Minibinder mutants against signal peptidase

The target is signal peptidase, with this sequence: MKTKIALGLVAAVVLTQAGCTTKIKSLPMPAAVQTQNGQDVALYFGNQTHAPVKQSYGNKEFAVRVLRKVESSPEANCSIALEKAVQELRDYARAQHANAVVDVRTRFQHNESASSTEFTCGASLNGSTLAVRGDVVMLETQ

The starting binder is: PSEFLRKLYEQLEDVFKHDADLAFKLEELIQQGVSDEEAVKIMRGAMKERGLLEEFFKLVREVEA

Predicted starting complex, target first:
């Protein structure tokens, strides 16, 4: 006659864990990331057309996590994380004396996007996390 | 997430920047609510696979201090 006690404890444990889910979002690419204007390192997403590759420095990936503040949304933190990761990728390419990164993709875990108009981000109550990768190259000029 | 895990994440930020799958693994453990002891055990294995075991032990000692 003691079989009812275990159900109550299991239910309480399940409820305490329900609020920690990371959602995978596809968000509009910020205009600053889309444009080549004024950049010494150009970005080409996925299959975007670019000049022939003169030299390759290999594939490089950077991950960024932005902690959520009370007044910031997960989506805003995703955009901040993207801009930081793109900056890291451009800085790396600049250090190699490369002029471009091609086949650029955004990723969270196994979810990867080659889109130039949207990016993939993992958004949770604790913060927003993503990675950006691409092939660091010297493209032929003109 | 515990203060210990948060500090560990901060100390490993440069490693995570260069290894997205490692960063995603720690995020998964935080979401699952594992104990600090279990998280260290799992992360130790992942760091060993990457040849970063000595750096990991240094960081864990710094966080515990």
């Amino acid at each position: 006659m003691k079989t009812k006690i275990a159900l109550g404890l299991v239910a309480a444990v399940v409820l305490t864990q329900a609020g920690c889910t990371t959602k995978i979002k596809s968000l509009p690419m910020p205009a600053a990331v889309q444009t080549q204007n004024g950049q010494d390192v150009a970005l080409y997403f996925g299959n975007q057309t670019h000049a022939p590759v003169k030299q390759s420095y290999g594939n490089k990936e950077f991950a960024v996590r932005v902690l959520r503040k009370v007044e910031s949304s997960p989506e805003a933190n995703c955009s901040i994380a993207l801009e930081k990761a793109v900056q890291e990728l451009r800085d790396y390419a600049r250090a190699q004396h490369a002029n471009a990164v091609v086949d650029v993709r955004t990723r969270f875990q196994h979810n990867e996007s080659a889109s130039s108009t949207e990016f993939t981000c993992g958004a949770s109550l604790n913060g927003s996390t993503l990675a950006v990768r691409g092939d660091v190259v010297m493209l032929e000029t003109q | 997430p515990s203060e210990f895990l948060r500090k560990l994440y901060e100390q490993l930020e440069d490693v995570f920047k260069h290894d997205a799958d490692l960063a995603f693994k720690l995020e998964e453990l935080i979401q699952q609510g594992v104990s600090d002891e279990e998280a260290v055990k799992i992360m130790r294995g992942a760091m060993k696979e990457r040849g970063l075991l000595e750096e990991f032990f240094k960081l864990v000692r710094e966080v515990e201090a």

All structures and outcomes here are computed predictions, and none has been checked by experiment.

How does a mutant with Ala20→Pro and Phe24→Tyr, both in the binder's helix 2, compare with the starting design?

Result: It is predicted to bind much more weakly. In the starting design, Ala20 rests against target Glu61, and the Phe24 ring lies among target Arg107, Phe108, Gln109, Thr129 and Leu130. The mutant cannot be placed reliably on the target, and neither mutation can be blamed alone. The starting design remains the running best.

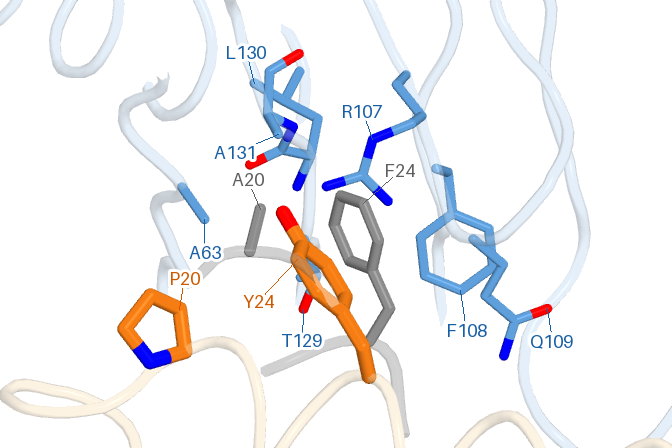
Phe24→Tyr and Ala20→Pro, with old side chains in gray, new ones in orange and target residues, including Arg107, Phe108 and Gln109, in blue. Dashes in these pictures mark polar contacts in a single prediction; the text follows the consensus of the predictions, so the two can differ.

What happens with Tyr9→Trp in helix 1 and Phe24→Trp in helix 2?

Result: The calculation disfavors this mutant. Tyr9 lies against target Arg65, and Phe24 occupies the patch around target Phe108. Both rings become bulkier, which may crowd either site, but no dependable model of the complex emerges to show this.

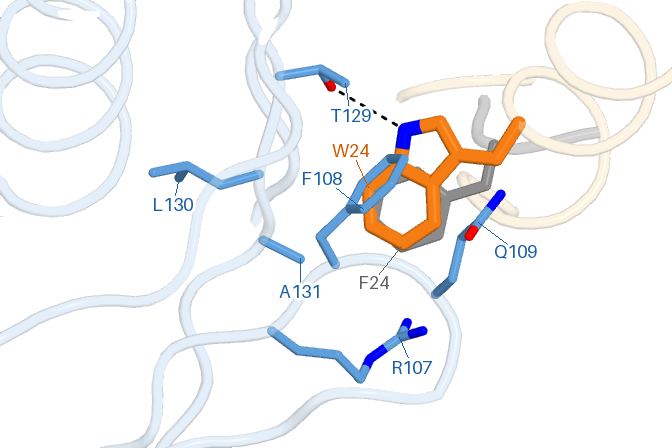
Phe24→Trp beside target Arg107, Phe108, Gln109 and Thr129.

What does Ala23→Leu, in helix 2, do on its own?

Result: The mutant is predicted to bind much more tightly. Alanine makes no consistent contact, whereas leucine reaches target Ala63, Val64, Arg65 and Thr129, probably filling a gap with nonpolar surface. Binder Tyr9 also gains a hydrogen bond to the backbone of target Arg65, while binder Glu27 trades its salt bridge with that arginine for contact with target Thr22. This mutant becomes the running best.

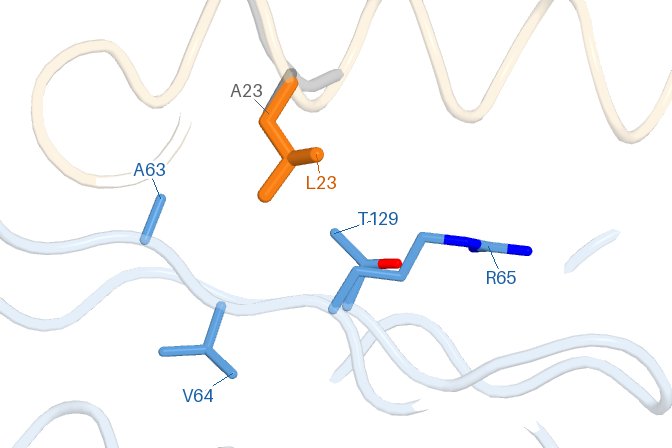
Ala23→Leu among target Ala63, Val64, Arg65 and Thr129.

With Leu23 in place, how do Pro1→Gly at the binder's N-terminus and Gln31→Glu in helix 2 fare?

Result: They give a better predicted binder. Gln31 hydrogen-bonds to target Thr22; Glu31 instead bonds to target Thr21, Ser124 and Asn126 and forms a salt bridge with target Arg65. Position 1 has no lasting contact in either model. A carboxylate suited to this polar patch is a plausible explanation, although the mutations are not tested separately. Both are carried forward.

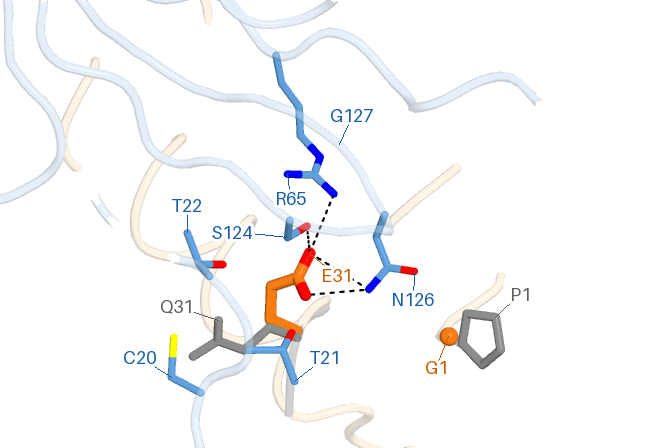
Gln31→Glu and Pro1→Gly, with target Thr21, Thr22, Arg65, Ser124 and Asn126.

What follows from Phe16→Met in helix 1 together with Glu31→Phe?

Result: This is a far poorer predicted binder than the running best. Either residue at position 16 only grazes target Ala63. Phe31 lies against target Gly19, Cys20, Thr21 and Ser124, but its ring cannot supply glutamate's hydrogen bonds or salt bridge. Binder Tyr9 also loses its bond to the target Arg65 backbone. These polar losses may contribute, as may altered packing within the binder around Met16.

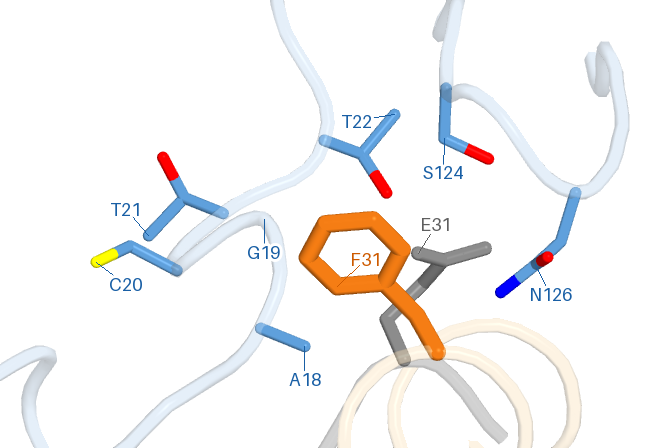
Glu31→Phe near target Gly19, Cys20, Thr21 and Ser124.

How does the running best respond to Leu23→Asp?

Result: The mutant is predicted to bind more weakly. Aspartate forms a salt bridge with target Arg65 and hydrogen bonds with that residue and target Thr129, but gives up leucine's packing across target Ala63 to Arg65. The new bonds probably do not repay the lost packing and the cost of partly burying a charge. Leu23 stays.

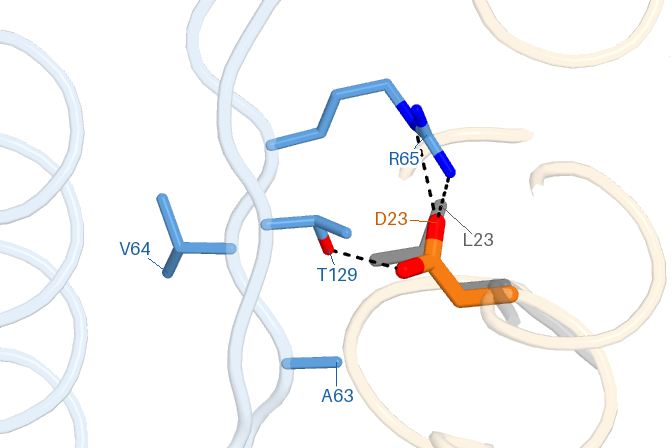
Leu23→Asp with target Ala63, Val64, Arg65 and Thr129.

What is the effect of Phe24→Ile alone?

Result: It is strongly disfavored by the calculation. The phenylalanine ring spans target Arg107 to Gln109, Thr129 and Leu130, and with isoleucine the binder finds no convincing position. Hydrophobicity alone seems insufficient here, perhaps because the smaller side chain cannot cover the same surface.

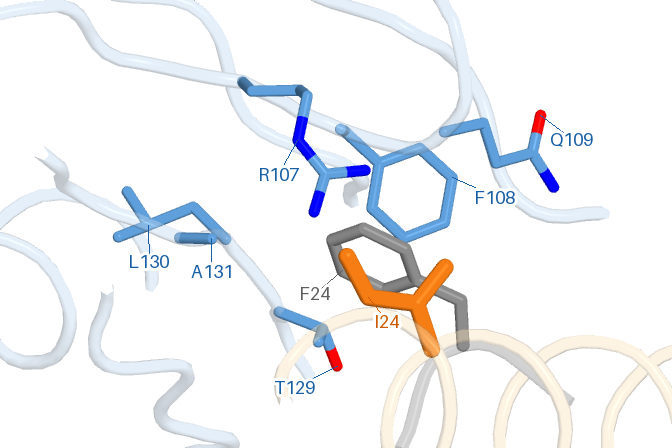
Phe24→Ile beside target Arg107, Phe108, Gln109 and Leu130.

Where does a mutant with Lys17→Phe in helix 1 and Glu31→Ser stand?

Result: It is predicted to bind far more weakly. In the running best, Lys17 forms a salt bridge with target Glu88, and Glu31 forms one with target Arg65. The mutations remove both charges, and serine may be too short for glutamate's hydrogen-bond partners. The modelled complex is too uncertain to separate these effects.

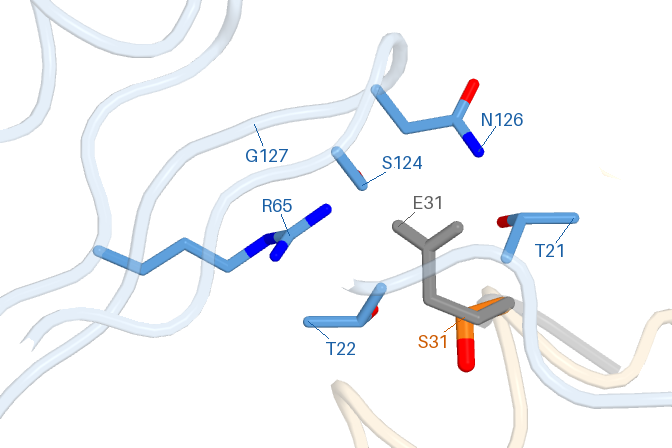
Glu31→Ser, with the mutant overlaid on the earlier design's pose, near target Thr21, Arg65, Ser124 and Asn126.

How does Phe24→Leu compare with the running best?

Result: The calculation disfavors it by a wide margin and settles on no clear arrangement of the complex. Leucine suits a helix well and lacks isoleucine's β-branch, yet it fares similarly. This suggests that the patch around target Phe108 calls for the size and flat face of the phenylalanine ring.

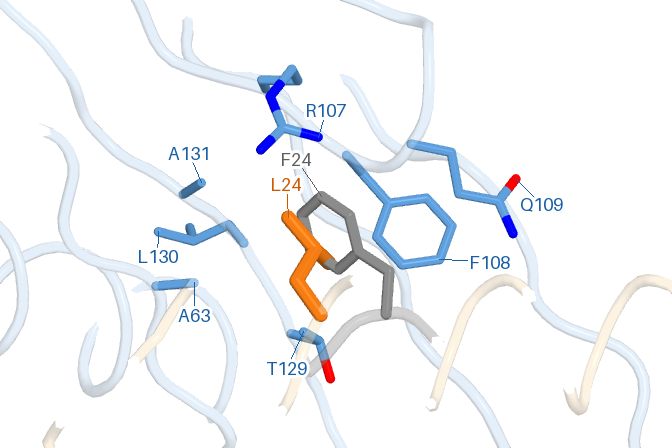
Phe24→Leu near target Arg107, Phe108, Gln109, Thr129 and Leu130.

What about Ala20→Val combined with Glu31→His?

Result: A much poorer predicted binder emerges, with no trustworthy placement on the target. Valine adds bulk where Ala20 meets target Glu61 and is less suited to a helix. Histidine lacks the negative charge that Glu31 presents to target Arg65. Either change could be responsible, and neither is kept.

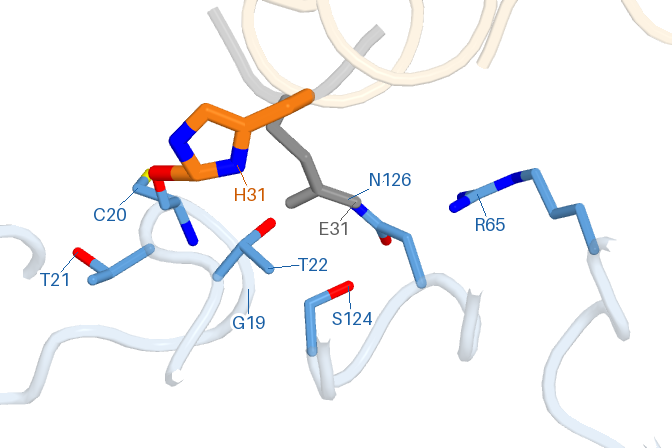
Glu31→His near target Thr21, Arg65, Ser124 and Asn126.

What do Asp21→Glu and Glu27→Met, both in helix 2, do together?

Result: The mutant is predicted to bind more weakly. Glu21 keeps aspartate's salt bridge with target Arg107. Met27 still touches target Phe108, but loses glutamate's hydrogen bond and packing with target Thr22. Binder Ala20 also parts from target Glu61, and binder Phe24 from target Arg107 and Leu130, so helix 2 may sit less snugly.

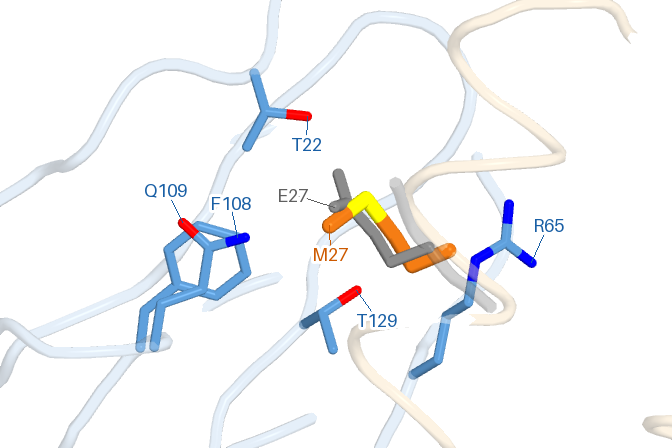
Glu27→Met with target Thr22, Arg65 and Phe108.

How does the single mutation Asp21→Trp fare?

Result: It gives a far poorer predicted binder. Aspartate pairs with the positive charge of target Arg107, which a large, neutral indole cannot do in the same way. The lost salt bridge and the added bulk are both possible causes, but the model is too uncertain to show where tryptophan sits.

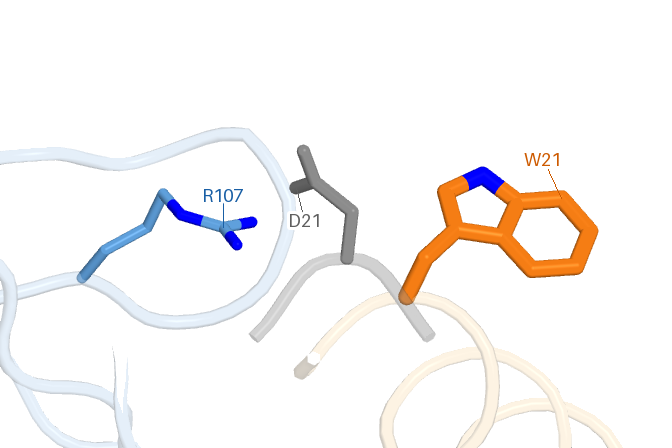
Asp21→Trp beside target Arg107.

What comes of Phe24→Lys with Ile30→Glu, also in helix 2?

Result: Predicted binding is much weaker, and the mutant has no well-defined position on the target. Lysine puts a flexible, charged chain in place of the ring, next to the like charge of target Arg107. Ile30 only brushes target Arg65. The earlier single mutants make position 24 the likelier cause, though an effect of Glu30 cannot be excluded.

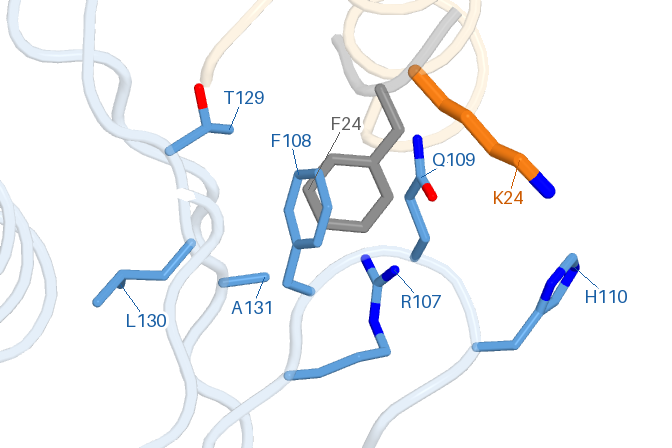
Phe24→Lys among target Arg107, Phe108, Gln109 and Thr129.

What happens with Arg6→Asp in helix 1 and Leu59→Ala in helix 4?

Result: The calculation favors this mutant. Arg6 has no regular partner on the target, whereas Asp6 lies against target Leu67, as binder Tyr9 and Glu10 now do too. Binder Gly1 gains a backbone hydrogen bond with target Asn126. Some contacts disappear, including the salt bridge from binder Glu31 to target Arg65, and position 59 makes no consistent contact before or after. Helix 1 may settle closer to the target, but the contacts do not establish which mutation helps. Both enter the running best.

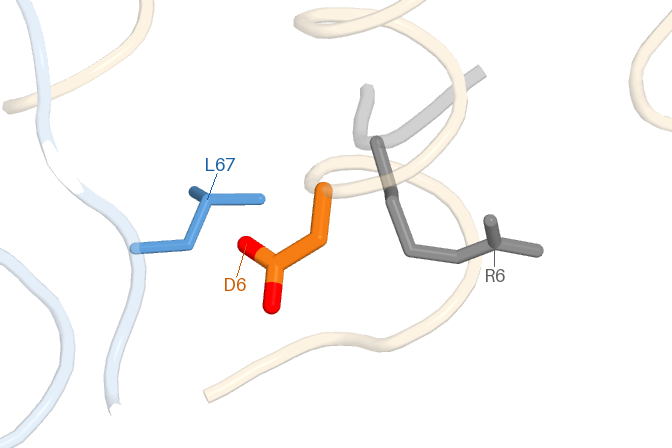
Arg6→Asp next to target Leu67.

On this background, how do Val15→Ile and Lys17→Glu, both in helix 1, perform?

Result: The mutant is predicted to bind much more weakly. Neither residue at position 15 engages the target steadily. Lys17 has a salt bridge with target Glu88 and a backbone-to-backbone hydrogen bond with target Ala63; Glu17 has neither and only rests on target Phe62. Binder Tyr9 and Glu10 lose contact with target Leu67, and binder His18 loses its hydrogen bond to target Lys60. Repulsion between the new glutamate and target Glu88 may be displacing the helix, although Lys17→Glu is not tested alone.

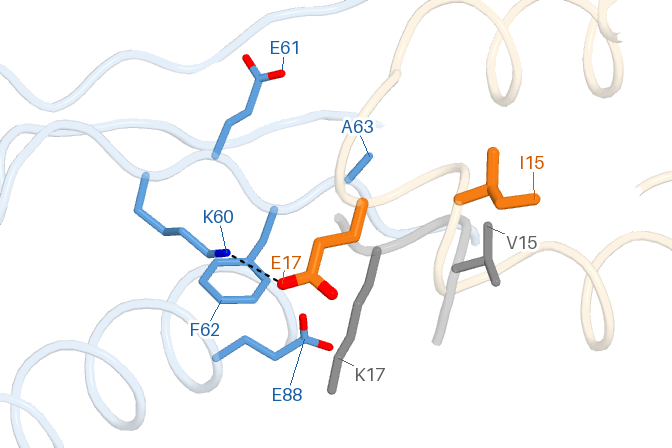
Lys17→Glu and Val15→Ile, with target Lys60, Phe62, Ala63 and Glu88.

What does Phe24→Thr do to the running best?

Result: It makes a far poorer predicted binder. Of the target residues that surround the ring, threonine reaches only Gln109, and binder Leu23 also loses contact with target Val64. Binder Glu27 gains a salt bridge with target Arg65 and a hydrogen bond to target Thr129, but these apparently cannot make up for the surface left uncovered.

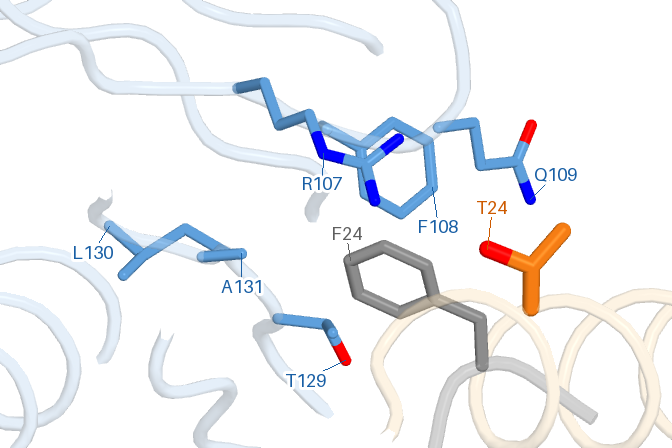
Phe24→Thr with target Arg107, Phe108, Gln109 and Thr129.

Where does Phe24→His stand?

Result: The calculation strongly disfavors it. Histidine stays against target Phe108 and Gln109 and hydrogen-bonds to the latter's backbone, but misses target Arg107, Thr129 and Leu130. Further along the helix, binder Glu31 exchanges its hydrogen bonds to target Ser124 and Asn126 for one to the backbone of target Thr22. A smaller, more polar ring seems a poor match for this patch, even though it is aromatic.

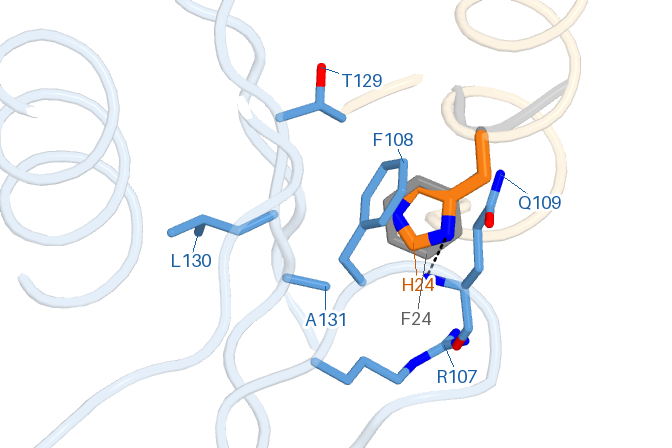
Phe24→His beside target Arg107, Phe108, Gln109 and Leu130.

How do Ala20→Pro and Phe24→Tyr fare when made in the present running best?

Result: This mutant is predicted to bind more weakly. Unlike in the starting background, the pair yields a usable model. Pro20 keeps alanine's contact with target Glu61 and adds target Ala63 and Ala131. Tyr24 hydrogen-bonds to the backbone of target Arg107 and Ala131 and lies against target Phe108, Gln109 and Thr129, but no longer packs against target Arg107 or Leu130. The contacts alone do not explain the decline; burying a hydroxyl or constraining the helix with proline may carry a cost.

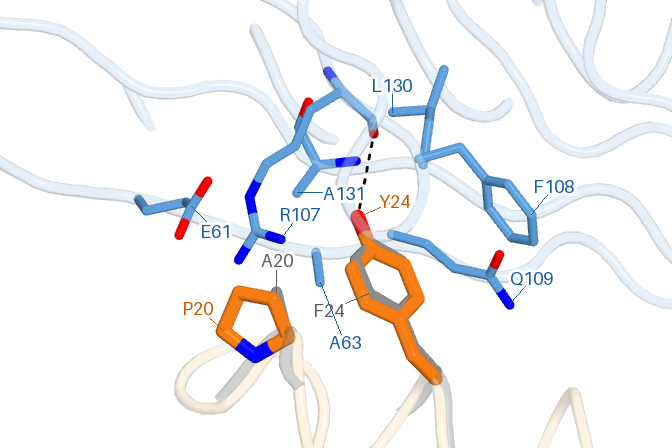
Phe24→Tyr and Ala20→Pro, with target Glu61, Ala63, Arg107, Phe108 and Ala131.

What is the effect of Asp21→Glu by itself?

Result: Predicted binding is essentially unchanged. The longer acid keeps the salt bridge with target Arg107, and binder Ala20 loses contact with target Glu61 at no evident cost. This hints that Glu27→Met is the costly half of the earlier double mutant, although the backgrounds differ. The running best keeps Asp21.

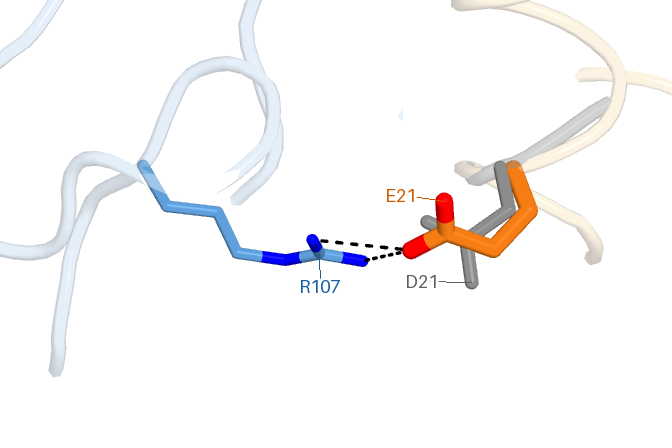
Asp21→Glu beside target Arg107.

The best design overall carries Pro1→Gly, Arg6→Asp, Ala23→Leu, Gln31→Glu and Leu59→Ala. It is predicted to bind far more tightly than the starting design, and its interface is modelled with confidence. Its sequence is: GSEFLDKLYEQLEDVFKHDADLLFKLEELIEQGVSDEEAVKIMRGAMKERGLLEEFFKAVREVEA

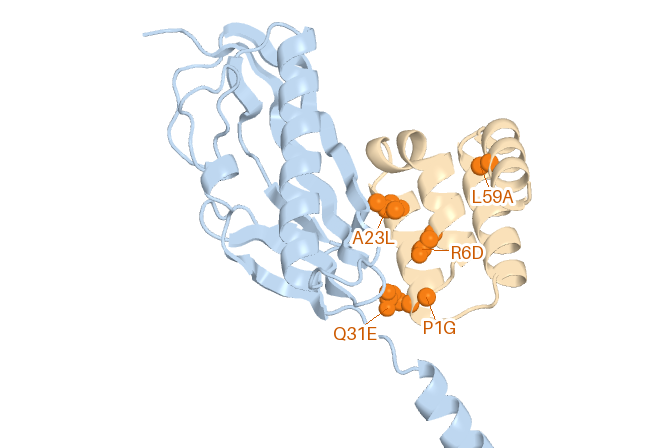
The whole final complex, with the target in pale blue, the binder in pale orange and the side chains that differ from the start as orange spheres.

Against this target, the predictions favor a nonpolar center on binder helix 2. Leucine at position 23, lying across target Ala63, Val64, Arg65 and Thr129, is much preferred to alanine and also does better than aspartate. Phenylalanine at position 24 covers target Arg107 to Gln109, Thr129 and Leu130. Isoleucine, leucine, threonine and histidine are each strongly disfavored there, while tyrosine, tryptophan and lysine appear only in double mutants, all poorer predicted binders.

Around that center, the predictions favor matched charges and hydrogen bonds: lysine at binder position 17 for target Glu88, either acid at 21 for target Arg107, glutamate at 27 for target Thr22, and glutamate at 31 for target Ser124 and Asn126. Binder Asp6, Tyr9 and Glu10 meet target Leu67, and a small alanine at 20 sits beside target Glu61. Apart from position 21, support for these outer positions comes from paired mutations or from contacts alone, so it is less certain. The changes to avoid, on these predictions, are shrinking the ring at 24, removing or reversing the matched charges, and trading central packing for extra polar bonds.